The target is an acylphosphatase from a Cloacimonadota bacterium, possibly a single domain of the protein, and the binder is a nanobody. All structures and effects on binding described here are computed predictions, not measurements.

Target sequence: MAVWELTVTGRVQGVGFRWFVKRLALGMEVTGWVRNMPDSSVLVLAQAQEDVLNVFVSLMRLGNSRASVAKIDISPLDDSKDYYDFEIRK

Starting nanobody: QVQLVESGGGLVQAGGSLRLSCAASGSISNAKVSGWYRQAPGKQRELVAAIVPLGITGYADSVKGRFTLSRDNAKNTVYLQMNSLKPEDTAVYYCNVYLSEQYWGQGTQVTVSS

The predicted pose of the binder on its target:
């Protein structure tokens, strides 16, 4: 199990991107959360097996039909907490 | 353990079409991910197309509109229809299925001549 902090930049707010990320996470059994950031980026905390996280990032980069993902920065974190659901945070 | 066998690769002229098939030895209906990656010489392996549960299908920008991913759960088979092929699509194409763990095929060569 790994925990990654993902910073997503591009046209990713106000286009349904957080709901897309939640749907993707539920389908792939990724846990954690997603939120909009004041600088117009989206922050995702994702917990799963590392190879699942690699696919999750790849599919997030493709985005939904309305979003345009420019970059995803990956910051691996210490795996000290377990997440059991995937939620949208404000 | 699930085995994946790709078929349908080959040599084709630019503008042509190929249909890749990936037959699984067991059920893939509960897969977290089903899809295709490719690796060109000297490049990193890249995601081409994937389908996940809840009706989500994704395509790399370089293939969007030209490639179509589908899955036939009754036949335990994943398909990649590749149209309007370009020399840049030349690569080894790998089937990928994630169930409880990740499974890969051995790969099938696709070569697109100009």
């Amino acid at each position: 199990m790994a925990v990654w902090e993902l910073t997503v930049t591009g046209r990713v707010q106000g286009v349904g991107f957080r709901w897309f990320v939640k749907r993707l996470a539920l389908g792939m059994e990724v846990t954690g959360w997603v939120r909009n950031m004041p600088d117009s980026s989206v922050l995702v905390l994702a917990q799963a097996q590392e190879d699942v996280l690699n696919v999750f990032v790849s599919l997030m980069r493709l985005g939904n039909s309305r979003a345009s993902v420019a970059k995803i920065d990956i910051s691996p974190l210490d795996d000290s907490k377990d997440y059991y659901d995937f939620e949208i945070r404000k | 353990q699930v085995q994946l066998v790709e078929s349908g690769g080959g040599l084709v002229q630019a503008g042509g079409s190929l249909r890749l098939s990936c037959a699984a030895s067991g059920s893939i209906s509960n897969a977290k991910v089903s899809g295709w990656y490719r690796q060109a010489p000297g490049k990193q392996r890249e995601l081409v197309a994937a389908i996940v549960p809840l009706g989500i299908t994704g395509y790399a920008d370089s293939v969007k509109g030209r490639f179509t991913l589908s899955r036939d759960n009754a036949k335990n088979t994943v398909y990649l229809q590749m149209n309007s092929l370009k020399p840049e699509d030349t690569a080894v194409y790998y089937c990928n299925v994630y169930l409880s763990e990740q499974y890969w095929g051995q790969g099938t060569q696709v070569t697109v001549s100009s």

Residues are numbered sequentially along each chain, not by an antibody scheme. The starting nanobody sits on a largely helical face of the target. In CDR1, Lys32 forms a salt bridge with the target's Glu29, and Val33 rests on its Val55. CDR2 lies along the target's Arg23, Leu24, Gly27 and Met28. Framework residue Leu47 meets the target's Ser58 and Leu59, while Tyr98 in CDR3 touches its Val52.

Mutations are always in the binder. Each candidate is built on and compared with the reference, the best design so far.

Problem: In CDR3, Tyr98 rests on the target's Val52, and Gln102 grazes its Asp51 and Val55. Is predicted binding lost with Tyr98→Val + Gln102→Ser?

Solution: No, it's gained, and both mutations are kept. Val98 preserves the old contact, while the binder's Ser102 and Trp104 now hydrogen-bond to the target's Asp51. Smaller side chains may let the loop settle closer, though neither mutation can be credited alone.

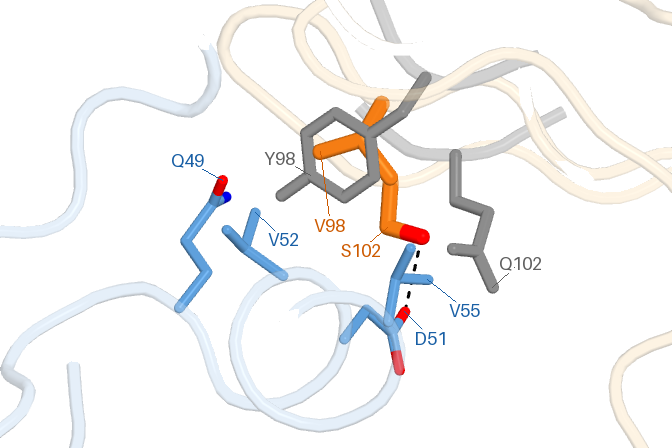
Tyr98→Val + Gln102→Ser near the target's Asp51, Val52 and Val55, with old side chains gray, new ones orange and target residues blue. Throughout, dashed lines are the polar contacts of just the one model drawn; the text counts only contacts that most of the models share.

Problem: Ile56 in CDR2 lies against the target's Arg23 and Leu24. Is Ile56→Leu predicted to improve binding, or is it a liability?

Solution: It's a liability here, so isoleucine stays. Leucine touches the same residues, but the binder's Leu54 stops packing on the target's Arg23. The altered branching may nudge the loop.

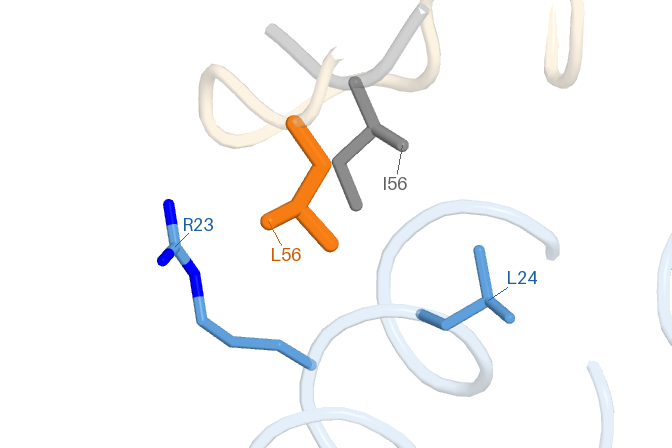
Ile56→Leu beside the target's Arg23 and Leu24.

Problem: Val33 in CDR1 sits on the target's Val55. How does Val33→Ala affect predicted recognition of the target?

Solution: Recognition improves, and this becomes the reference. Alanine itself hardly reaches the target, but the nanobody shifts, bringing framework residues Tyr37 and Leu47 against the target's Ser58. Some contacts go, including the hydrogen bond from the binder's Ser102. Removing bulk may allow a better overall seating.

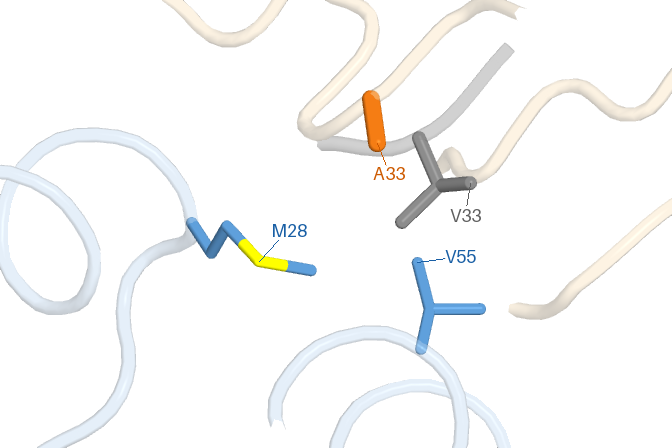
Val33→Ala near the target's Met28 and Val55.

Problem: The binder's Val52, in CDR2, nestles against the target's Leu24, Gly27 and Met28. Is Val52→Asn harmful or helpful?

Solution: Very harmful, the prediction says, and it is dropped. Asparagine retains only the Met28 contact, the binder's Leu54 loses its backbone hydrogen bond to the target's Arg23, and framework packing thins. A polar amide is probably costly to bury on this greasy patch.

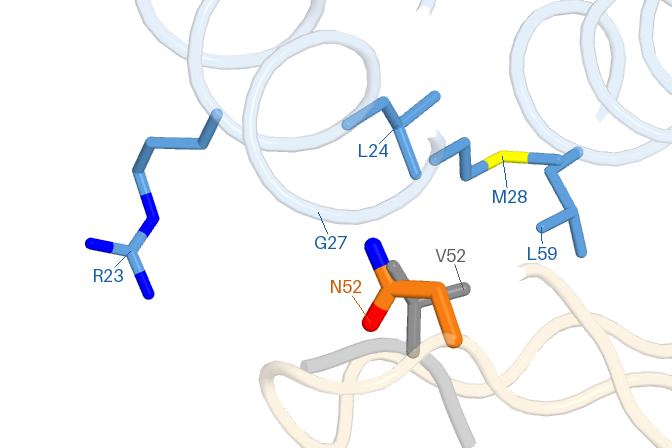
Val52→Asn among the target's Leu24, Gly27, Met28 and Leu59.

Problem: Leu54 in CDR2 touches the target's Leu26 and Gly27, and its backbone hydrogen-bonds to Arg23. Ser102 leans on the target's Asp51. Does Leu54→Gln + Ser102→Ala give stronger predicted binding than the reference?

Solution: No; the two roughly match, and the reference stands. Gln54 keeps the backbone bond and the Leu26 contact, and Ala102 still meets Asp51. The serine hydroxyl seems dispensable in this pose.

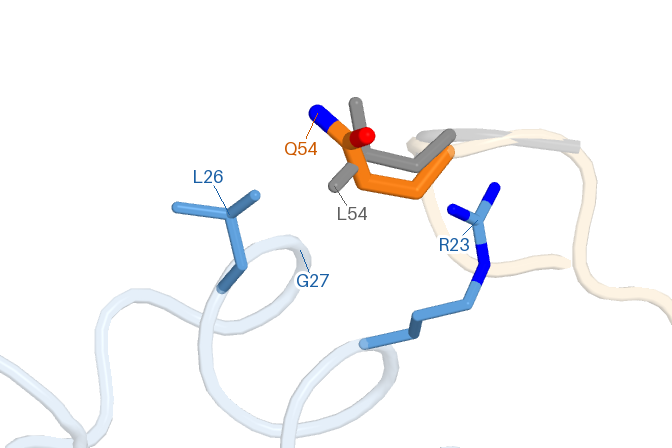
Leu54→Gln beside the target's Arg23, Leu26 and Gly27.

Problem: Gly58 in CDR2 only brushes the target's Leu62. Tell me whether Gly58→Val affects predicted binding.

Solution: It seems to: binding improves, and valine is adopted. The new side chain reaches the target's Phe20, Leu59 and Leu62, probably filling a hydrophobic space that glycine leaves empty. The binder's Ser102 also gains a backbone hydrogen bond to the target's Asp51.

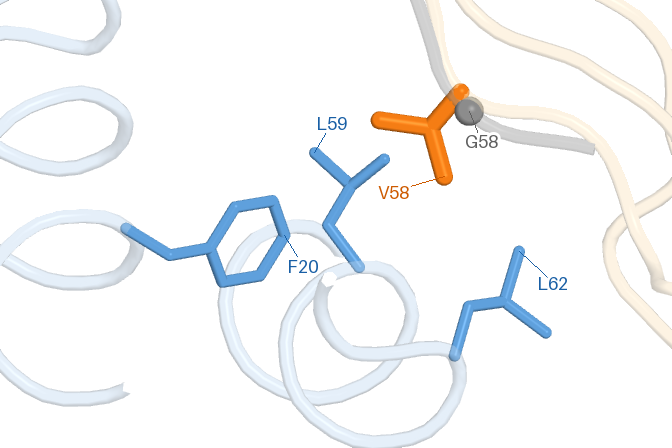
Gly58→Val with the target's Phe20, Leu59 and Leu62.

Problem: Val98 in CDR3 now contacts the target's Val52 and Val55. Is binding expected to be lost with Val98→Leu?

Solution: No, it's gained, and leucine is carried forward. It holds on to both valines and extends to the target's Asp51. The longer nonpolar side chain likely covers this helix better, outweighing some packing lost elsewhere.

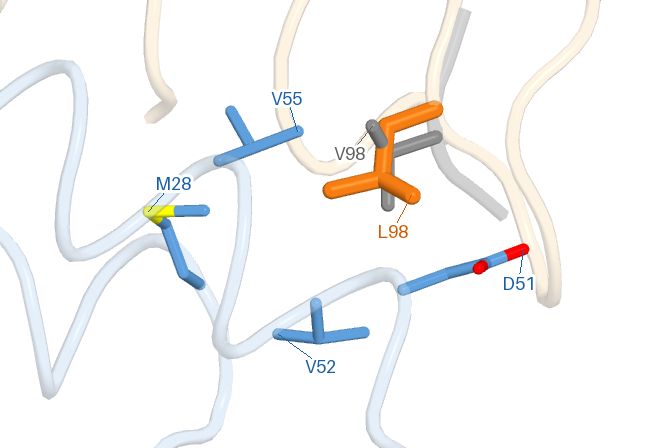
Val98→Leu near the target's Asp51, Val52 and Val55.

Problem: The binder's Val52 now touches the target's Leu24, Gly27 and Leu59. Does Val52→Thr improve modelled binding, or is it a liability?

Solution: Neither; it's about neutral, and valine remains. Threonine meets the target's Leu24 and Met28, while the binder's Ala50 and Ile56 pick up contacts. Unlike asparagine, threonine has valine's shape and keeps a methyl group, which may explain why it is tolerated.

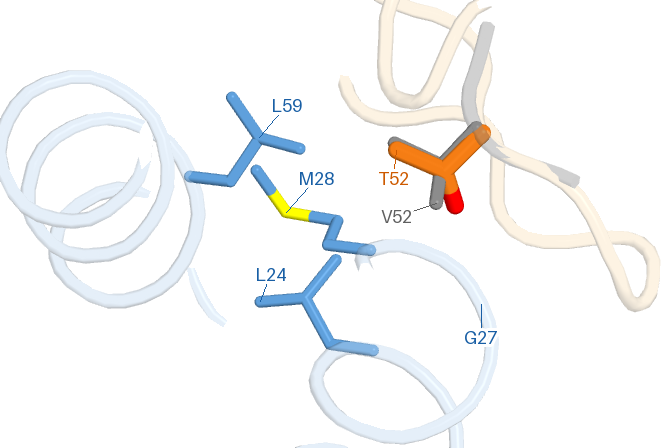
Val52→Thr among the target's Leu24, Gly27, Met28 and Leu59.

Problem: In CDR2, Leu54 engages the target's Arg23, Leu26 and Gly27, and Ile56 covers its Arg23 and Leu24. What does Leu54→Gln + Ile56→Ser do to predicted recognition?

Solution: Recognition suffers, and the candidate is set aside. Both new residues merely skim Arg23, and the backbone hydrogen bond disappears. Since Gln54 was tolerated earlier, suspicion falls on Ser56 or on making both positions polar at once.

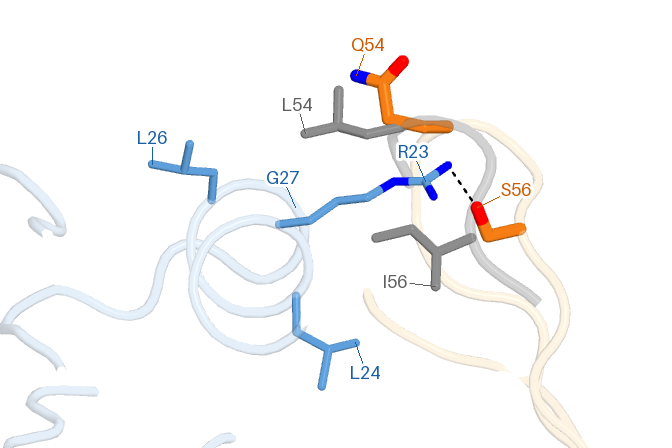
Leu54→Gln + Ile56→Ser along the target's Arg23, Leu24, Leu26 and Gly27.

Problem: Ala50 in CDR2 just reaches the target's Leu59, and Leu98 lies over its Asp51, Val52 and Val55. Is Ala50→Ser + Leu98→His harmful or helpful?

Solution: Severely harmful, as computed, so neither is kept. His98 loses the target's Val52, and the binder's Ser102 loses its backbone bond to Asp51. Ser50 stays marginal. A polar ring may fit the valines poorly, but serine could share the blame.

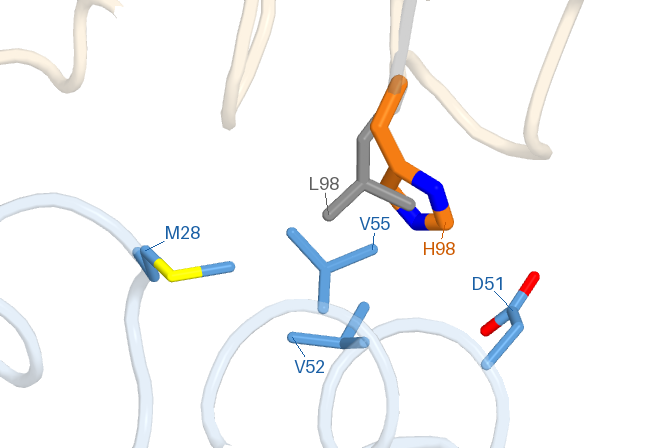
Leu98→His near the target's Asp51, Val52 and Val55.

Problem: Ile56 still rests on the target's Arg23 and Leu24, but the reference has since acquired Ala33, Val58 and Leu98. Does Ile56→Leu now bring stronger predicted binding?

Solution: No; it roughly matches the reference, which is retained. Leucine makes the same contacts, although the binder's Leu54 loses its backbone hydrogen bond. The earlier penalty apparently depends on the surroundings.

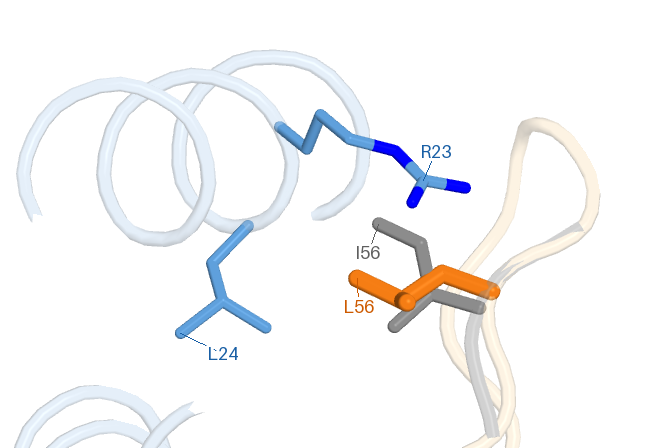
Ile56→Leu against the target's Arg23 and Leu24.

Problem: Pro53 in CDR2 sits against the target's Gly27. Tell me whether Pro53→Gly affects modelled binding.

Solution: It doesn't appear to, and proline stays. Glycine hardly touches the target, and the neighbouring Leu54 loses its backbone bond and some packing. New contacts from the binder's Lys32, Tyr37 and Val52 may compensate.

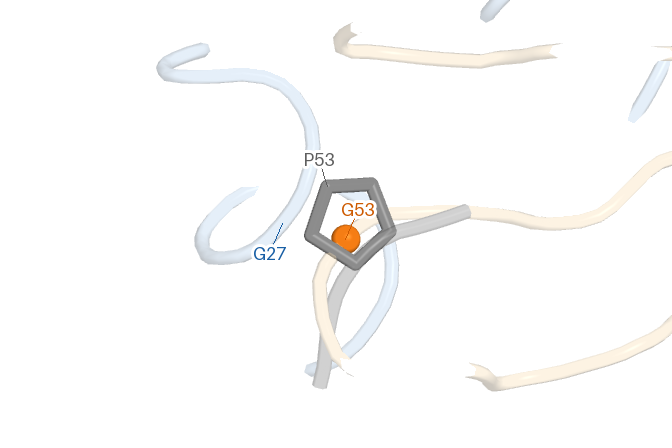
Pro53→Gly opposite the target's Gly27.

Problem: Lys32 touches the target's Met28 and Val52 and pairs with its Glu29, while Ile56 covers its Arg23 and Leu24. Is predicted binding lost with Lys32→Tyr + Ile56→Leu?

Solution: Yes, binding declines, and the candidate is discarded. Tyrosine packs in the same area but cannot form the salt bridge, and the binder's Leu54 again loses its backbone bond. Ile56→Leu alone is neutral on this reference, which points to position 32 and probably its missing charge.

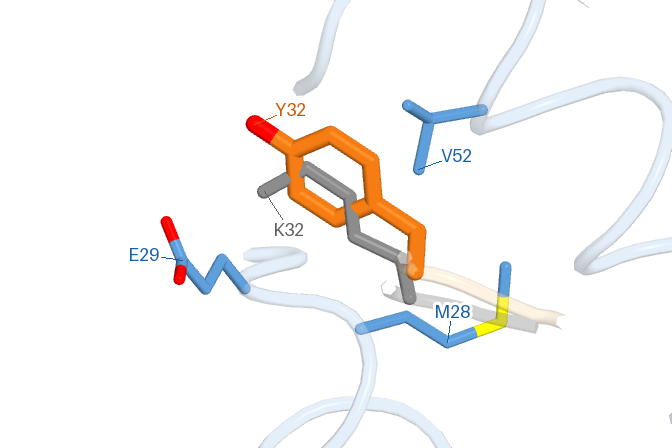
Lys32→Tyr beside the target's Met28, Glu29 and Val52.

Problem: The binder's Val52 contacts the target's Leu24, Gly27 and Leu59, and Glu101 in CDR3 lies near the target's Asp51, which is also negative. Is Val52→Ala + Glu101→Ile expected to improve binding, or is it a liability?

Solution: It improves predicted binding and becomes the reference. Both new side chains touch the target only lightly, while the binder's Ala50 settles onto the target's Leu59. Relief of charge repulsion is a plausible cause, as is a closer fit around alanine; this candidate cannot separate them.

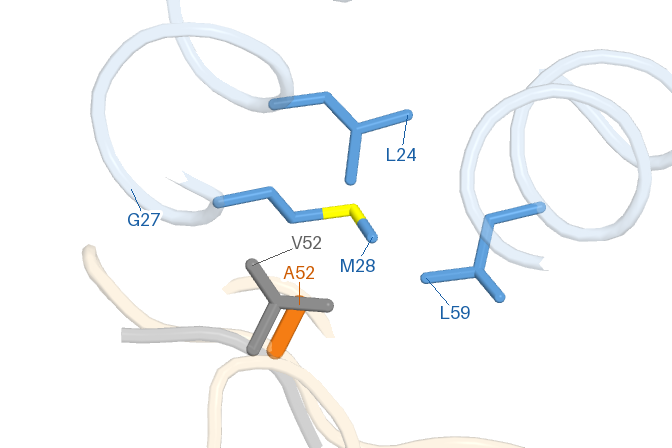
Val52→Ala near the target's Leu24, Gly27, Met28 and Leu59.

Problem: Leu54 lies along the target's Arg23, Leu26 and Gly27, and Leu98 spans its Asp51, Val52 and Val55. How does predicted recognition respond to Leu54→Ile + Leu98→Asn?

Solution: It suffers, and both leucines remain. Ile54 packs on Arg23 and Leu24 without the backbone bond, and Asn98 keeps only Val52. The nanobody shifts, pulling its Leu47 off the target's Ser58, Leu59 and Leu62. Either mutation could be responsible.

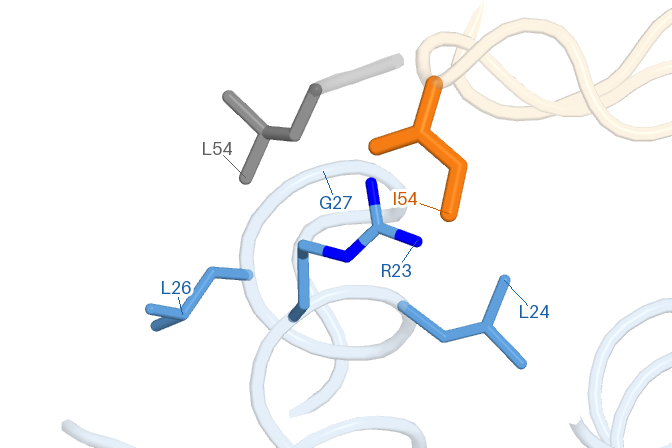
Leu54→Ile near the target's Arg23, Leu24, Leu26 and Gly27.

Problem: Besides its side-chain contacts, Leu54 hydrogen-bonds through its backbone to the target's Arg23. Is Leu54→Ile alone harmful or helpful?

Solution: Harmful, by prediction, so it is not kept. The backbone bond survives, but packing on the target's Arg23, Leu26 and Gly27 does not. Isoleucine branches next to the backbone, at the beta carbon, which may stop it lying along this helix.

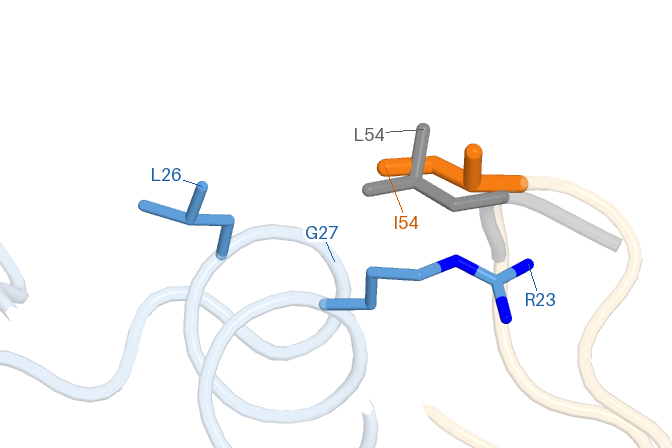
Leu54→Ile beside the target's Arg23, Leu26 and Gly27.

Problem: Starting from those same Leu54 contacts, does Leu54→Thr give stronger predicted binding than the reference?

Solution: No, it weakens, and leucine stays. Threonine keeps the backbone bond and adds a hydrogen bond to the main chain of the target's Arg23, yet loses the packing. It too is beta-branched, whereas the glutamine tolerated earlier is not, so shape and reach may matter more here than polarity.

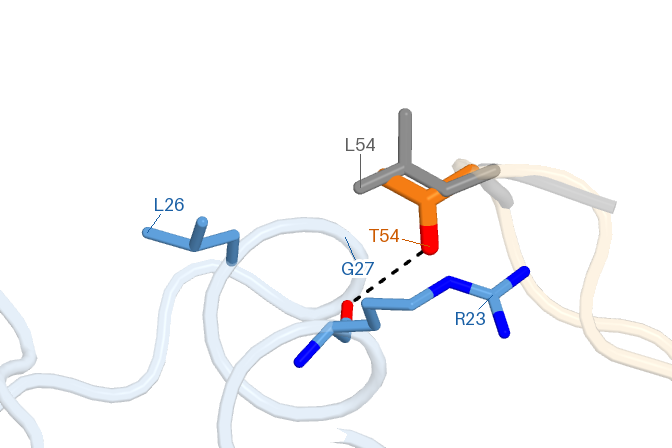
Leu54→Thr beside the target's Arg23, Leu26 and Gly27.

Problem: Lys32 touches the target's Met28 and forms the salt bridge with its Glu29, while Ser100 in CDR3 grazes its Gln49 and Val52. Tell me whether Lys32→Arg + Ser100→Ala affects predicted binding.

Solution: It doesn't appear to, and the reference is unchanged. Arginine keeps the salt bridge and adds a hydrogen bond to the backbone of the target's Met28, while Ala100 remains peripheral. Either positive side chain seems to serve.

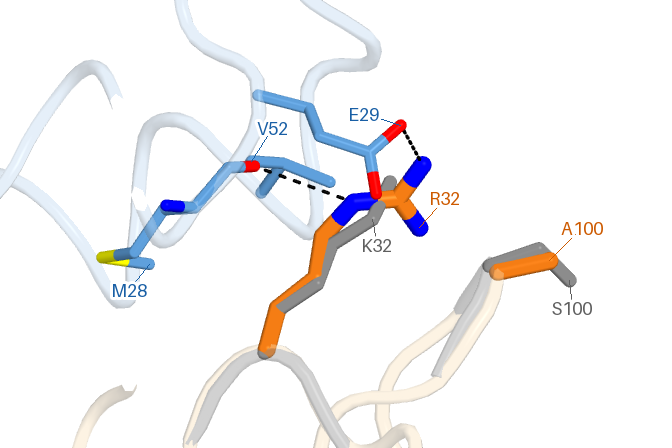
Lys32→Arg with the target's Met28, Glu29 and Val52.

The best design overall carries Val33→Ala + Val52→Ala + Gly58→Val + Tyr98→Leu + Glu101→Ile + Gln102→Ser. Its predicted binding is far better than that of the starting nanobody, and its interface is modelled with confidence.

Final nanobody: QVQLVESGGGLVQAGGSLRLSCAASGSISNAKASGWYRQAPGKQRELVAAIAPLGITVYADSVKGRFTLSRDNAKNTVYLQMNSLKPEDTAVYYCNVLLSISYWGQGTQVTVSS

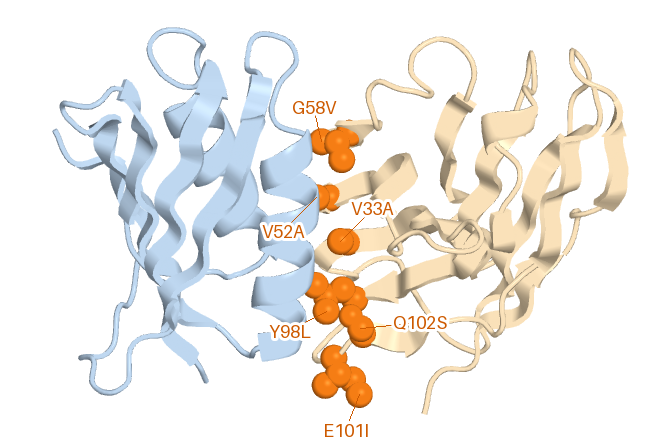
The final complex, with the target pale blue, the binder pale orange and side chains that differ from the start as orange spheres.

Against this target, the predictions favor nonpolar side chains fitted to its helices. Binder Val58 covers the target's Phe20, Leu59 and Leu62, supported nearby by Tyr37, Leu47 and Ala50. Binder Leu98 spans the target's Asp51, Val52 and Val55, and Leu54 and Ile56 line the helix bearing its Arg23. Around this core, the predictions favor a positive residue at binder position 32 for the target's Glu29, and the best design has backbone hydrogen bonds from positions 54 and 102 to the target's Arg23 and Asp51. Small residues suit binder positions 33, 52 and 102, and an uncharged one suits 101, although only Ala33 shows its benefit in isolation.

The predictions disfavor asparagine at binder position 52 and beta-branched residues at 54. Less certainly, because these come from paired mutations, they also argue against histidine or asparagine at 98, serine at 56 and giving up the positive charge at 32.